Side-chain swaps in a nanobody against thioredoxin

The target is thioredoxin from Neisseriales: MNPNTVKNRLRAALLAACLVFAAAPASADPALAQARFADLSGRPVGLDAFRGKVAVVNFWATWCAPCRKEMPMFDKVARELKGRGLAMVGVALDTPAEVGPFVKALRIGYPVWIGDAGTMKLMRALGNPAAGLPFTVVLDRDGKVVARLLGEVSEANLRAAVEPRL

The starting nanobody, numbered sequentially like the target rather than by an antibody scheme, is: QVQLQESGGGLVQAGGSLRLSCAASGSVYSILAAGWYRQAPGKEREFVATITSSGRTRYADSVKGRFTISRDNAKNTVYLQMNSLKPEDTAVYYCAVYALLEGLLYISLGYWGQGTQVTVSS

A model of the two together, with the target as the first chain:
């Protein structure tokens, strides 16, 4: 076997592996970490307050039937796991006037924020090309995206995504 | 799969009217929300109007009182009636919808049309 041929194949494999690693992990975490939303009073908020916690970020809207269906379960899980370091937040594609009465009527205890024009771009960057709703991402304690759950989520699937990280 | 077809654009004199249509085709179970957006040359795409399945509407300040969004659920079609048109309304108008598909009721998916040109001459 020609030693120069083996050496060239190994160098080509290493370059290919480096390119794969460089592309995959960076785009989603920085985009979400730098994202800004508004609370129901219009004040700017972001996910940096949740560093050190496992964070569940749920994108939804009041007009979205499957979104409404899962929210009571999200509230239940959020209450049960808060003491273990889970943080839950909803990001609504709606106005504060629409969202406030809605979350009160459903007795949602976790914070709900208001998305803006860039929120659909953000969902696409997170691996949701149709900006489909509901859409749930799970961040580990370092703010890295560790799960992307597209569409209505069962309690079993939500717990499977968050509990190993607590 | 869903496709959106906009129509009703064209050239119109200032003060005139146009009605845009956006017909959704494919396996649409229902349209949960729809909107119109526009993009003038060299500018960012901007919000014009939205309507939800409950009939709730919102408008950009620049079009309030002149434009009316409506929907026909039987035809899966969304409309934008544009009255008292001004040269500054010149743009490509895009329809966007969130729809539930037959057999996919657990997720609402977002779709964009290809756009229709509206040109308002002074």
């Amino acid at each position: 076997m020609n030693p120069n041929t083996v050496k060239n194949r190994l160098r080509a494999a290493l370059l290919a592996a480096c390119l794969v690693f460089a592309a995959a992990p960076a785009s989603a975490d920085p985009a979400l970490a730098q994202a800004r939303f508004a609370d129901l009073s219009g004040r700017p908020v972001g996910l940096d307050a949740f560093r050190g916690k496992v964070a569940v970020v749920n994108f939804w809207a009041t007009w979205c039937a499957p979104c409404r269906k899962e929210m009571p379960m999200f509230d239940k899980v959020a209450r049960e796991l808060k003491g273990r370091g889970l943080a839950m937040v909803g990001v609504a594609l709606d106005t504060p006037a629409e969202v406030g009465p809605f979350v009160k009527a459903l007795r949602i205890g976790y914070p709900v924020w208001i998305g803006d024009a860039g929120t659909m771009k953000l969902m696409r960057a997170l691996g949701n090309p149709a900006a489909g709703l509901p859409f749930t991402v799970v961040l580990d304690r370092d703010g890295k995206v560790v799960a992307r759950l597209l569409g209505e989520v069962s309690e079993a699937n939500l717990r499977a995504a968050v509990e190993p990280r607590l | 799969q869903v496709q959106l077809q906009e129509s009703g654009g064209g050239l119109v004199q200032a003060g005139g009217s146009l009605r845009l249509s956006c017909a959704a085709s494919g396996s649409v179970y229902s349209i949960l929300a729809a909107g119109w957006y526009r993009q003038a040359p060299g500018k960012e795409r901007e919000f014009v109007a939205t309507i939800t399945s409950s009939g709730r509407t919102r408008y950009a300040d620049s079009v309030k009182g002149r434009f009316t969004i409506s929907r026909d659920n039987a035809k899966n079609t969304v409309y934008l009636q544009m009255n008292s048109l001004k040269p500054e309304d010149t743009a490509v108008y895009y329809c966007a919808v969130y729809a539930l598909l037959e057999g996919l009721l657990y997720i609402s998916l977002g779709y964009w049309g290809q756009g229709t040109q509206v040109t308002v001459s002074s």

All structures and outcomes here are computed predictions, untested at the bench.

The starting nanobody is the first template, and the first mutant makes the swaps R58F and Y106W. In CDR2, R58 rests against target T95, while Y106 in CDR3 shares a backbone hydrogen bond with target E152. The calculation disfavors the pair. W106 keeps that bond and reaches target G151, but F58 trades T95 for target E98, and binder L109 loses target A130. The new aromatic contacts apparently do not repay the losses, so the template stays.

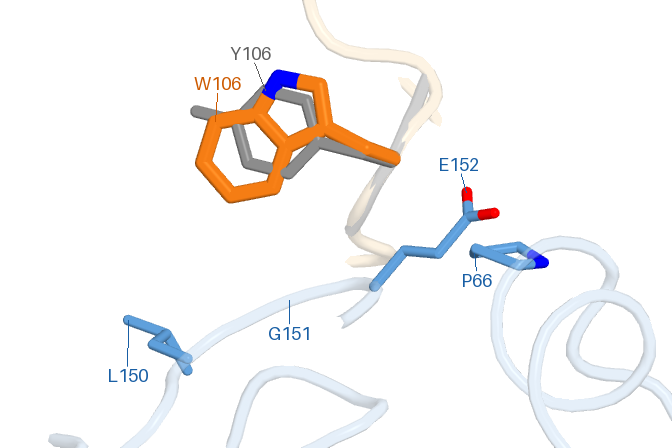
Y106W beside target P66, L150, G151 and E152, with the old side chain gray, the new one orange and target residues blue. These views use one predicted model apiece and draw its polar contacts as dashes; only those that persist from model to model count as bonds in the text.

G110L changes a CDR3 glycine whose backbone hydrogen-bonds to that of target A130. The mutant is a better predicted binder and becomes the template. Leucine preserves the bond and adds packing against target M120 and A131, probably covering a greasy patch that glycine, with no side chain, leaves open.

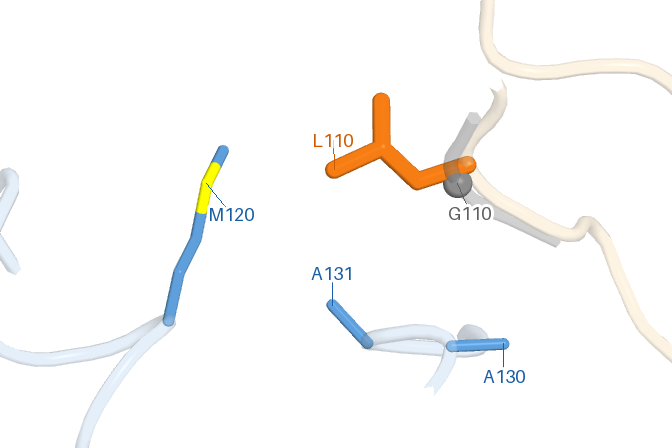
G110L with target M120, A130 and A131.

Next come T52I and S108W. T52 in CDR2 touches target W63, and S108 in CDR3 pairs its backbone with that of target L133. The calculation strongly disfavors this mutant and finds no reliable binding arrangement. Tryptophan may be too bulky where the backbones run so close, though T52I could also contribute.

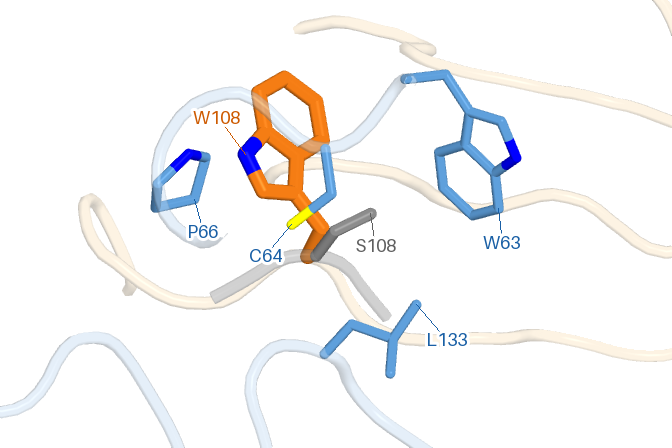
S108W with target W63, C64, P66 and L133.

A33K alters a CDR1 alanine lying against target W63, and Y106T replaces the tyrosine backbone-bonded to target E152. Together they are favored, and both enter the template. K33 still meets W63, T106 adds packing on E152 to its backbone bond, and binder framework residue W112 gains a backbone hydrogen bond to target N8. Lysine's long carbon stem can lie along an aromatic ring, and threonine suits an extended backbone, but neither swap can be credited alone.

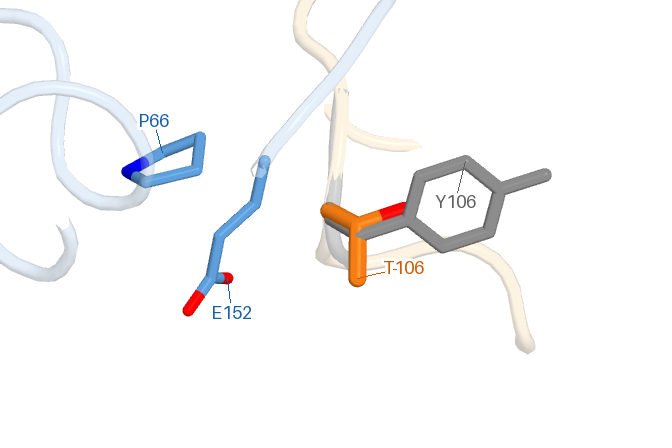
Y106T near target P66 and E152, with the old binder laid onto the new pose.

T106D and L110R put charges into CDR3, where T106 contacts target E152 and L110 touches target M120 and A131 while bonding to A130. The result is a far poorer predicted binder, with no dependable pose. Aspartate may repel E152, and arginine may suit the nonpolar patch badly. Neither swap is kept.

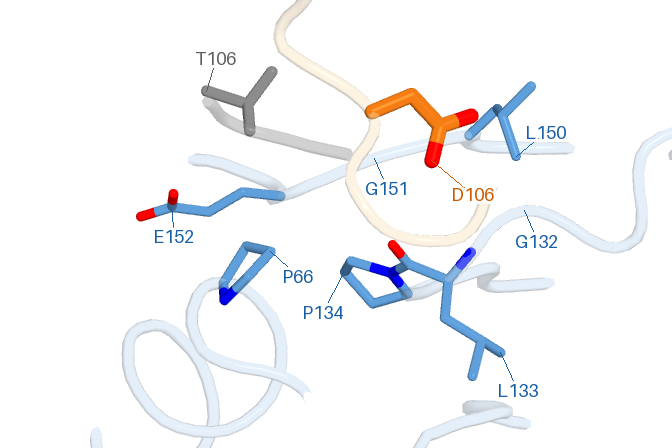
T106D laid onto the template's pose, near target P66, L150, G151 and E152.

S108Y, on its own, replaces the serine paired with the backbone of target L133. It is heavily disfavored, and the model cannot place the nanobody with confidence. A backbone bond needs no particular side chain, so the likely trouble is a lack of room for the ring.

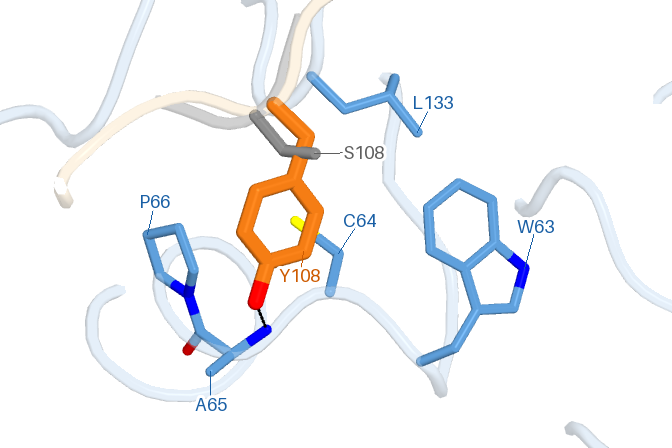
S108Y with target W63, C64, A65, P66 and L133.

K33N shortens the binder side chain resting on target W63. This mutant is a much poorer predicted binder and has no settled pose. Length alone is an unlikely explanation, since alanine also sat here. Asparagine may instead hold its polar amide where alanine and lysine both offer hydrocarbon to the ring.

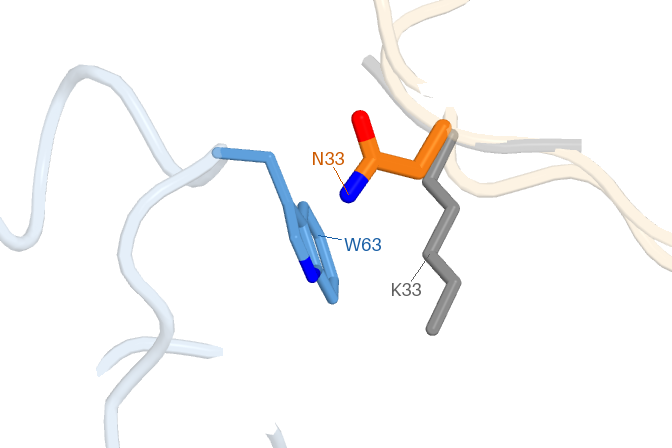
K33N laid onto the template's pose, beside target W63.

Y98I and I107Y both change CDR3. Y98 lies against target W63, A131 and L133 and hydrogen-bonds to the A131 backbone, while I107 nestles against target G132, L150 and G151. The calculation disfavors the pair by a wide margin, leaving the pose uncertain. Isoleucine lacks tyrosine's ring and hydroxyl, and a tyrosine at 107 may crowd the target's backbone at those glycines.

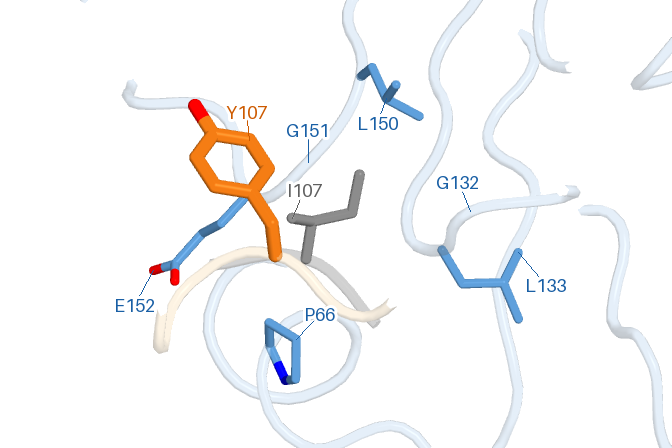
I107Y laid onto the template's pose, near target G132, L133, L150 and G151.

Y98F removes only the hydroxyl from that same tyrosine, and L100W enlarges a CDR3 leucine touching target P66. Predicted binding is far poorer. F98 keeps the packing and adds target M120, W100 covers target A65 and P66, and binder S108 gains a hydrogen bond to target L133. However, the bond to target A131 disappears, and binder L32 loses target C64. Extra packing may not make up for the hydroxyl, though the tryptophan could also be responsible.

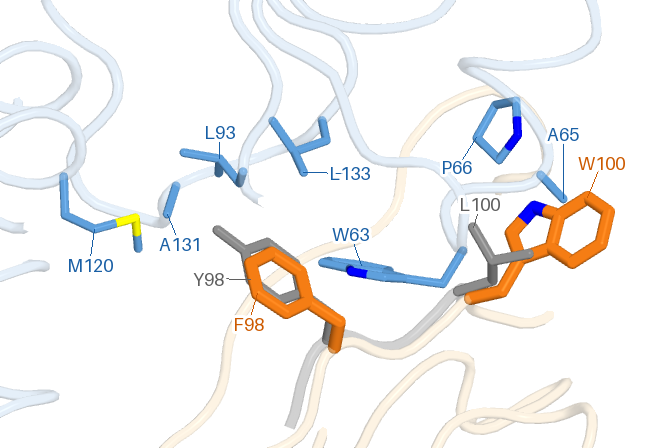
Y98F and L100W with target W63, A65, P66, M120, A131 and L133.

Another mutant combines T52R and L100N, at binder positions that touch target W63 and P66, respectively. It is strongly disfavored. R52 keeps W63, hydrogen-bonds to target T62 and forms salt bridges with target D94 and E98. But the pose shifts, binder R56 loses its own salt bridge to E98, binder L32 leaves target C64, and N100 only grazes P66. The new charge pairs seem to come at the expense of existing contacts, while asparagine is a weak partner for proline's nonpolar ring.

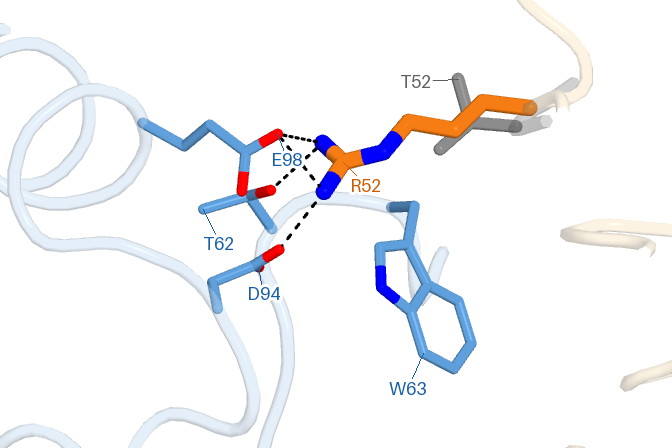
T52R with target T62, W63, D94 and E98.

S108N and L110P change the residues whose backbones bond to target L133 and A130, with L110 also touching target M120 and A131. The mutant is a far poorer predicted binder, and no convincing pose emerges. Proline has no backbone NH to donate and restricts the chain's shape, while even asparagine may be too large at 108.

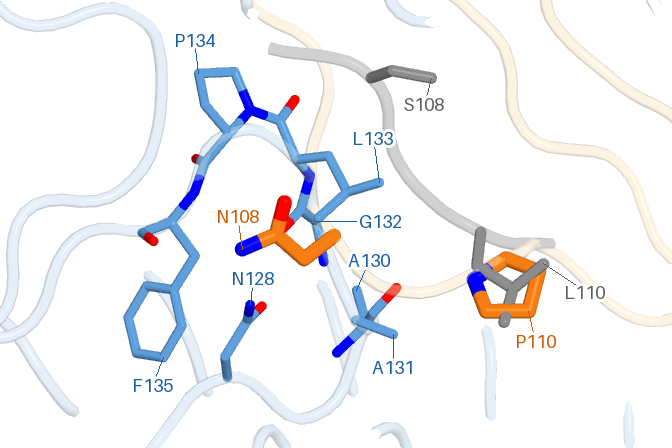
S108N and L110P laid onto the template's pose, near target A130, A131, G132 and L133.

S108R is a single swap of the serine facing target L133. The calculation sharply disfavors it and yields no trustworthy pose. Arginine is flexible and charged, quite unlike tyrosine, so their similar outcomes point to size as the likely problem.

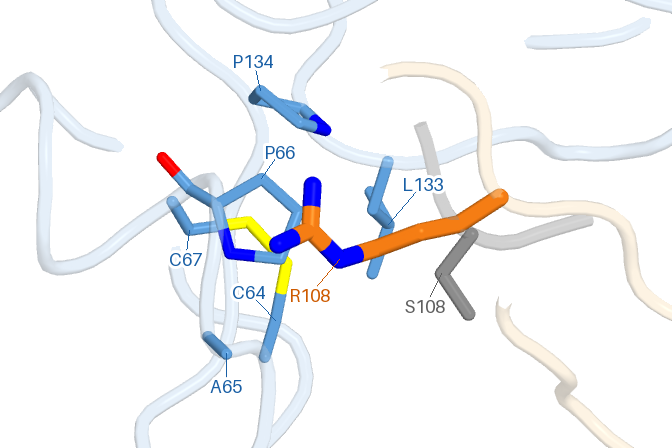
S108R laid onto the template's pose, near target C64, P66, C67 and L133.

The same S108R, at the L133 backbone pairing, is now joined by Y111W, which replaces a CDR3 tyrosine lying against target N8. This too is a much poorer predicted binder without a reliable pose. Since S108R does as much alone, the mutant says little about W111.

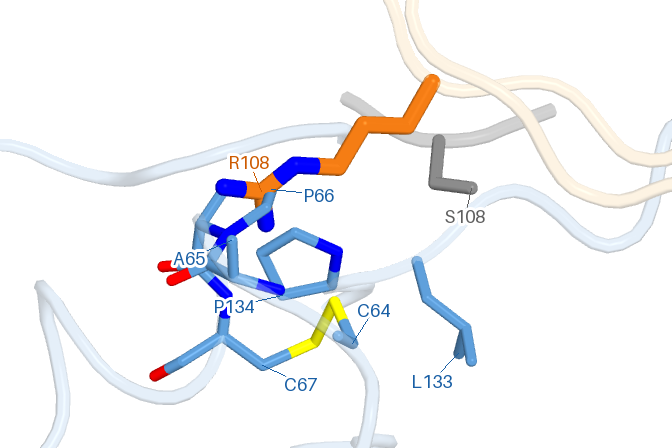
S108R from the double mutant, laid onto the template's pose near target C64, P66, C67 and L133.

L32E changes a CDR1 leucine touching target W63 and C64, and S53M changes a CDR2 serine with no lasting target contact. The pair is favored and joins the template. E32 retains both neighbors, reaches target A65 and hydrogen-bonds to its backbone, although binder L110 loses target A131. Glutamate can pack with its stem while accepting a bond from a backbone NH, here just before a target helix's first turn is complete. M53 makes no stable contact either, which makes E32 the plausible source of the gain, but the swaps are not tested separately.

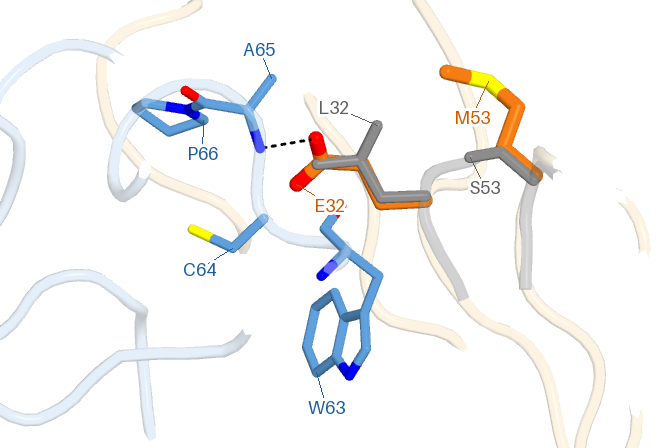
L32E and S53M, with target W63, C64, A65 and P66.

On this template, S108Y is combined with Y111H, at binder positions contacting target L133 and N8, respectively. The calculation strongly disfavors the mutant. Y108 keeps its backbone bond and presses against target W63, C64 and P66, but the nanobody shifts. Binder K33 gains a salt bridge to target D94, and L109 and L110 gain packing. Meanwhile binder E32 loses C64 and its bond to A65, T52 leaves W63, and H111 has no lasting partner. The ring at 108 seems to fit only by displacing other contacts.

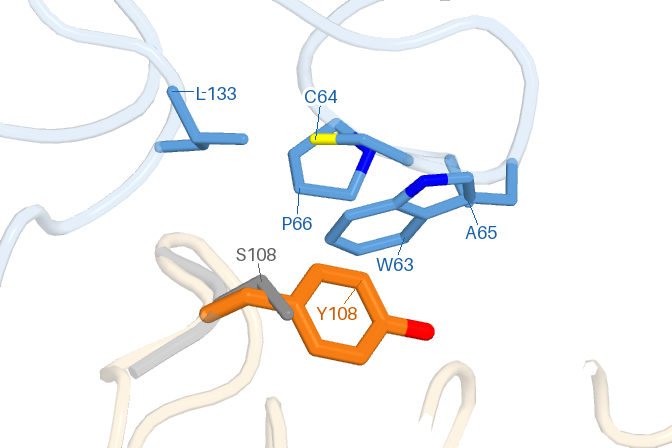
S108Y with target W63, C64, A65, P66 and L133.

Y98V and Y111R replace two binder tyrosines, the first touching target W63 and L133 and bonding to A131, the second resting on target N8. The mutant is a far poorer predicted binder. V98 retains only W63, R111 finds no stable contact, and binder T52 slips off W63 as the pose moves. Like isoleucine and phenylalanine, valine cannot supply the hydroxyl bond, a possible common cause, although each comes with a second swap.

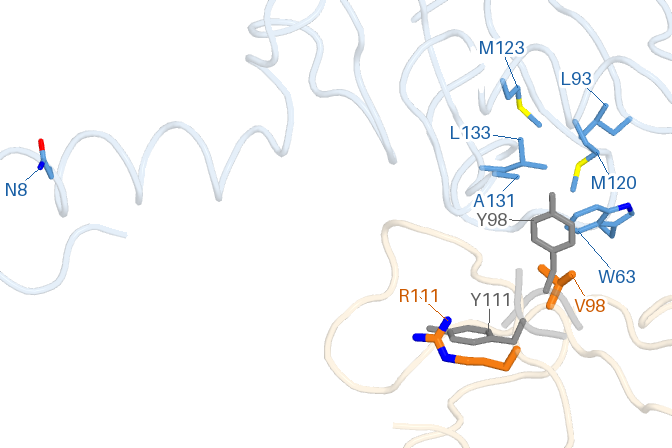
Y98V and Y111R with target N8, W63, A131 and L133.

The best design overall carries L32E, A33K, S53M, Y106T and G110L. It is a far better predicted binder than the start, with a confidently modelled interface, and its sequence is: QVQLQESGGGLVQAGGSLRLSCAASGSVYSIEKAGWYRQAPGKEREFVATITMSGRTRYADSVKGRFTISRDNAKNTVYLQMNSLKPEDTAVYYCAVYALLEGLLTISLLYWGQGTQVTVSS

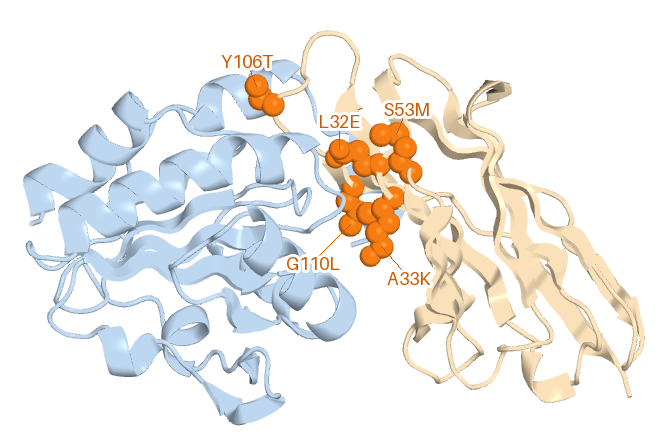
The final complex, with the target pale blue, the binder pale orange and the side chains that differ from the start as orange spheres.

The predictions favor a binder that surrounds target W63 and follows the target's exposed backbone with CDR3. Binder E32, K33, T52 and Y98 gather around W63. Position 32 appears to suit a side chain that both packs and accepts a hydrogen bond from target A65, position 33 one with hydrocarbon near its base, and position 98 a tyrosine that can bond to target A131. Binder R56 meets target E98, and leucine at 100 covers target P66.

In CDR3, the backbones of positions 106, 108 and 110 bond to target E152, L133 and A130. The favored side chains are a compact, neutral threonine at 106, a small serine at 108 and leucine at 110. Nonpolar I107 lies against target L15, G132, L150 and G151, with binder L109 also on L15, while binder Y111, W112 and G113 meet target N8 and N4.

The clearest things to avoid are a larger side chain at 108 and asparagine at 33. Double mutants also argue, less directly, against losing Y98, enlarging I107, placing an acid at 106, or putting proline or arginine at 110. Added rings and salt bridges are disfavored here when they come at the cost of established contacts.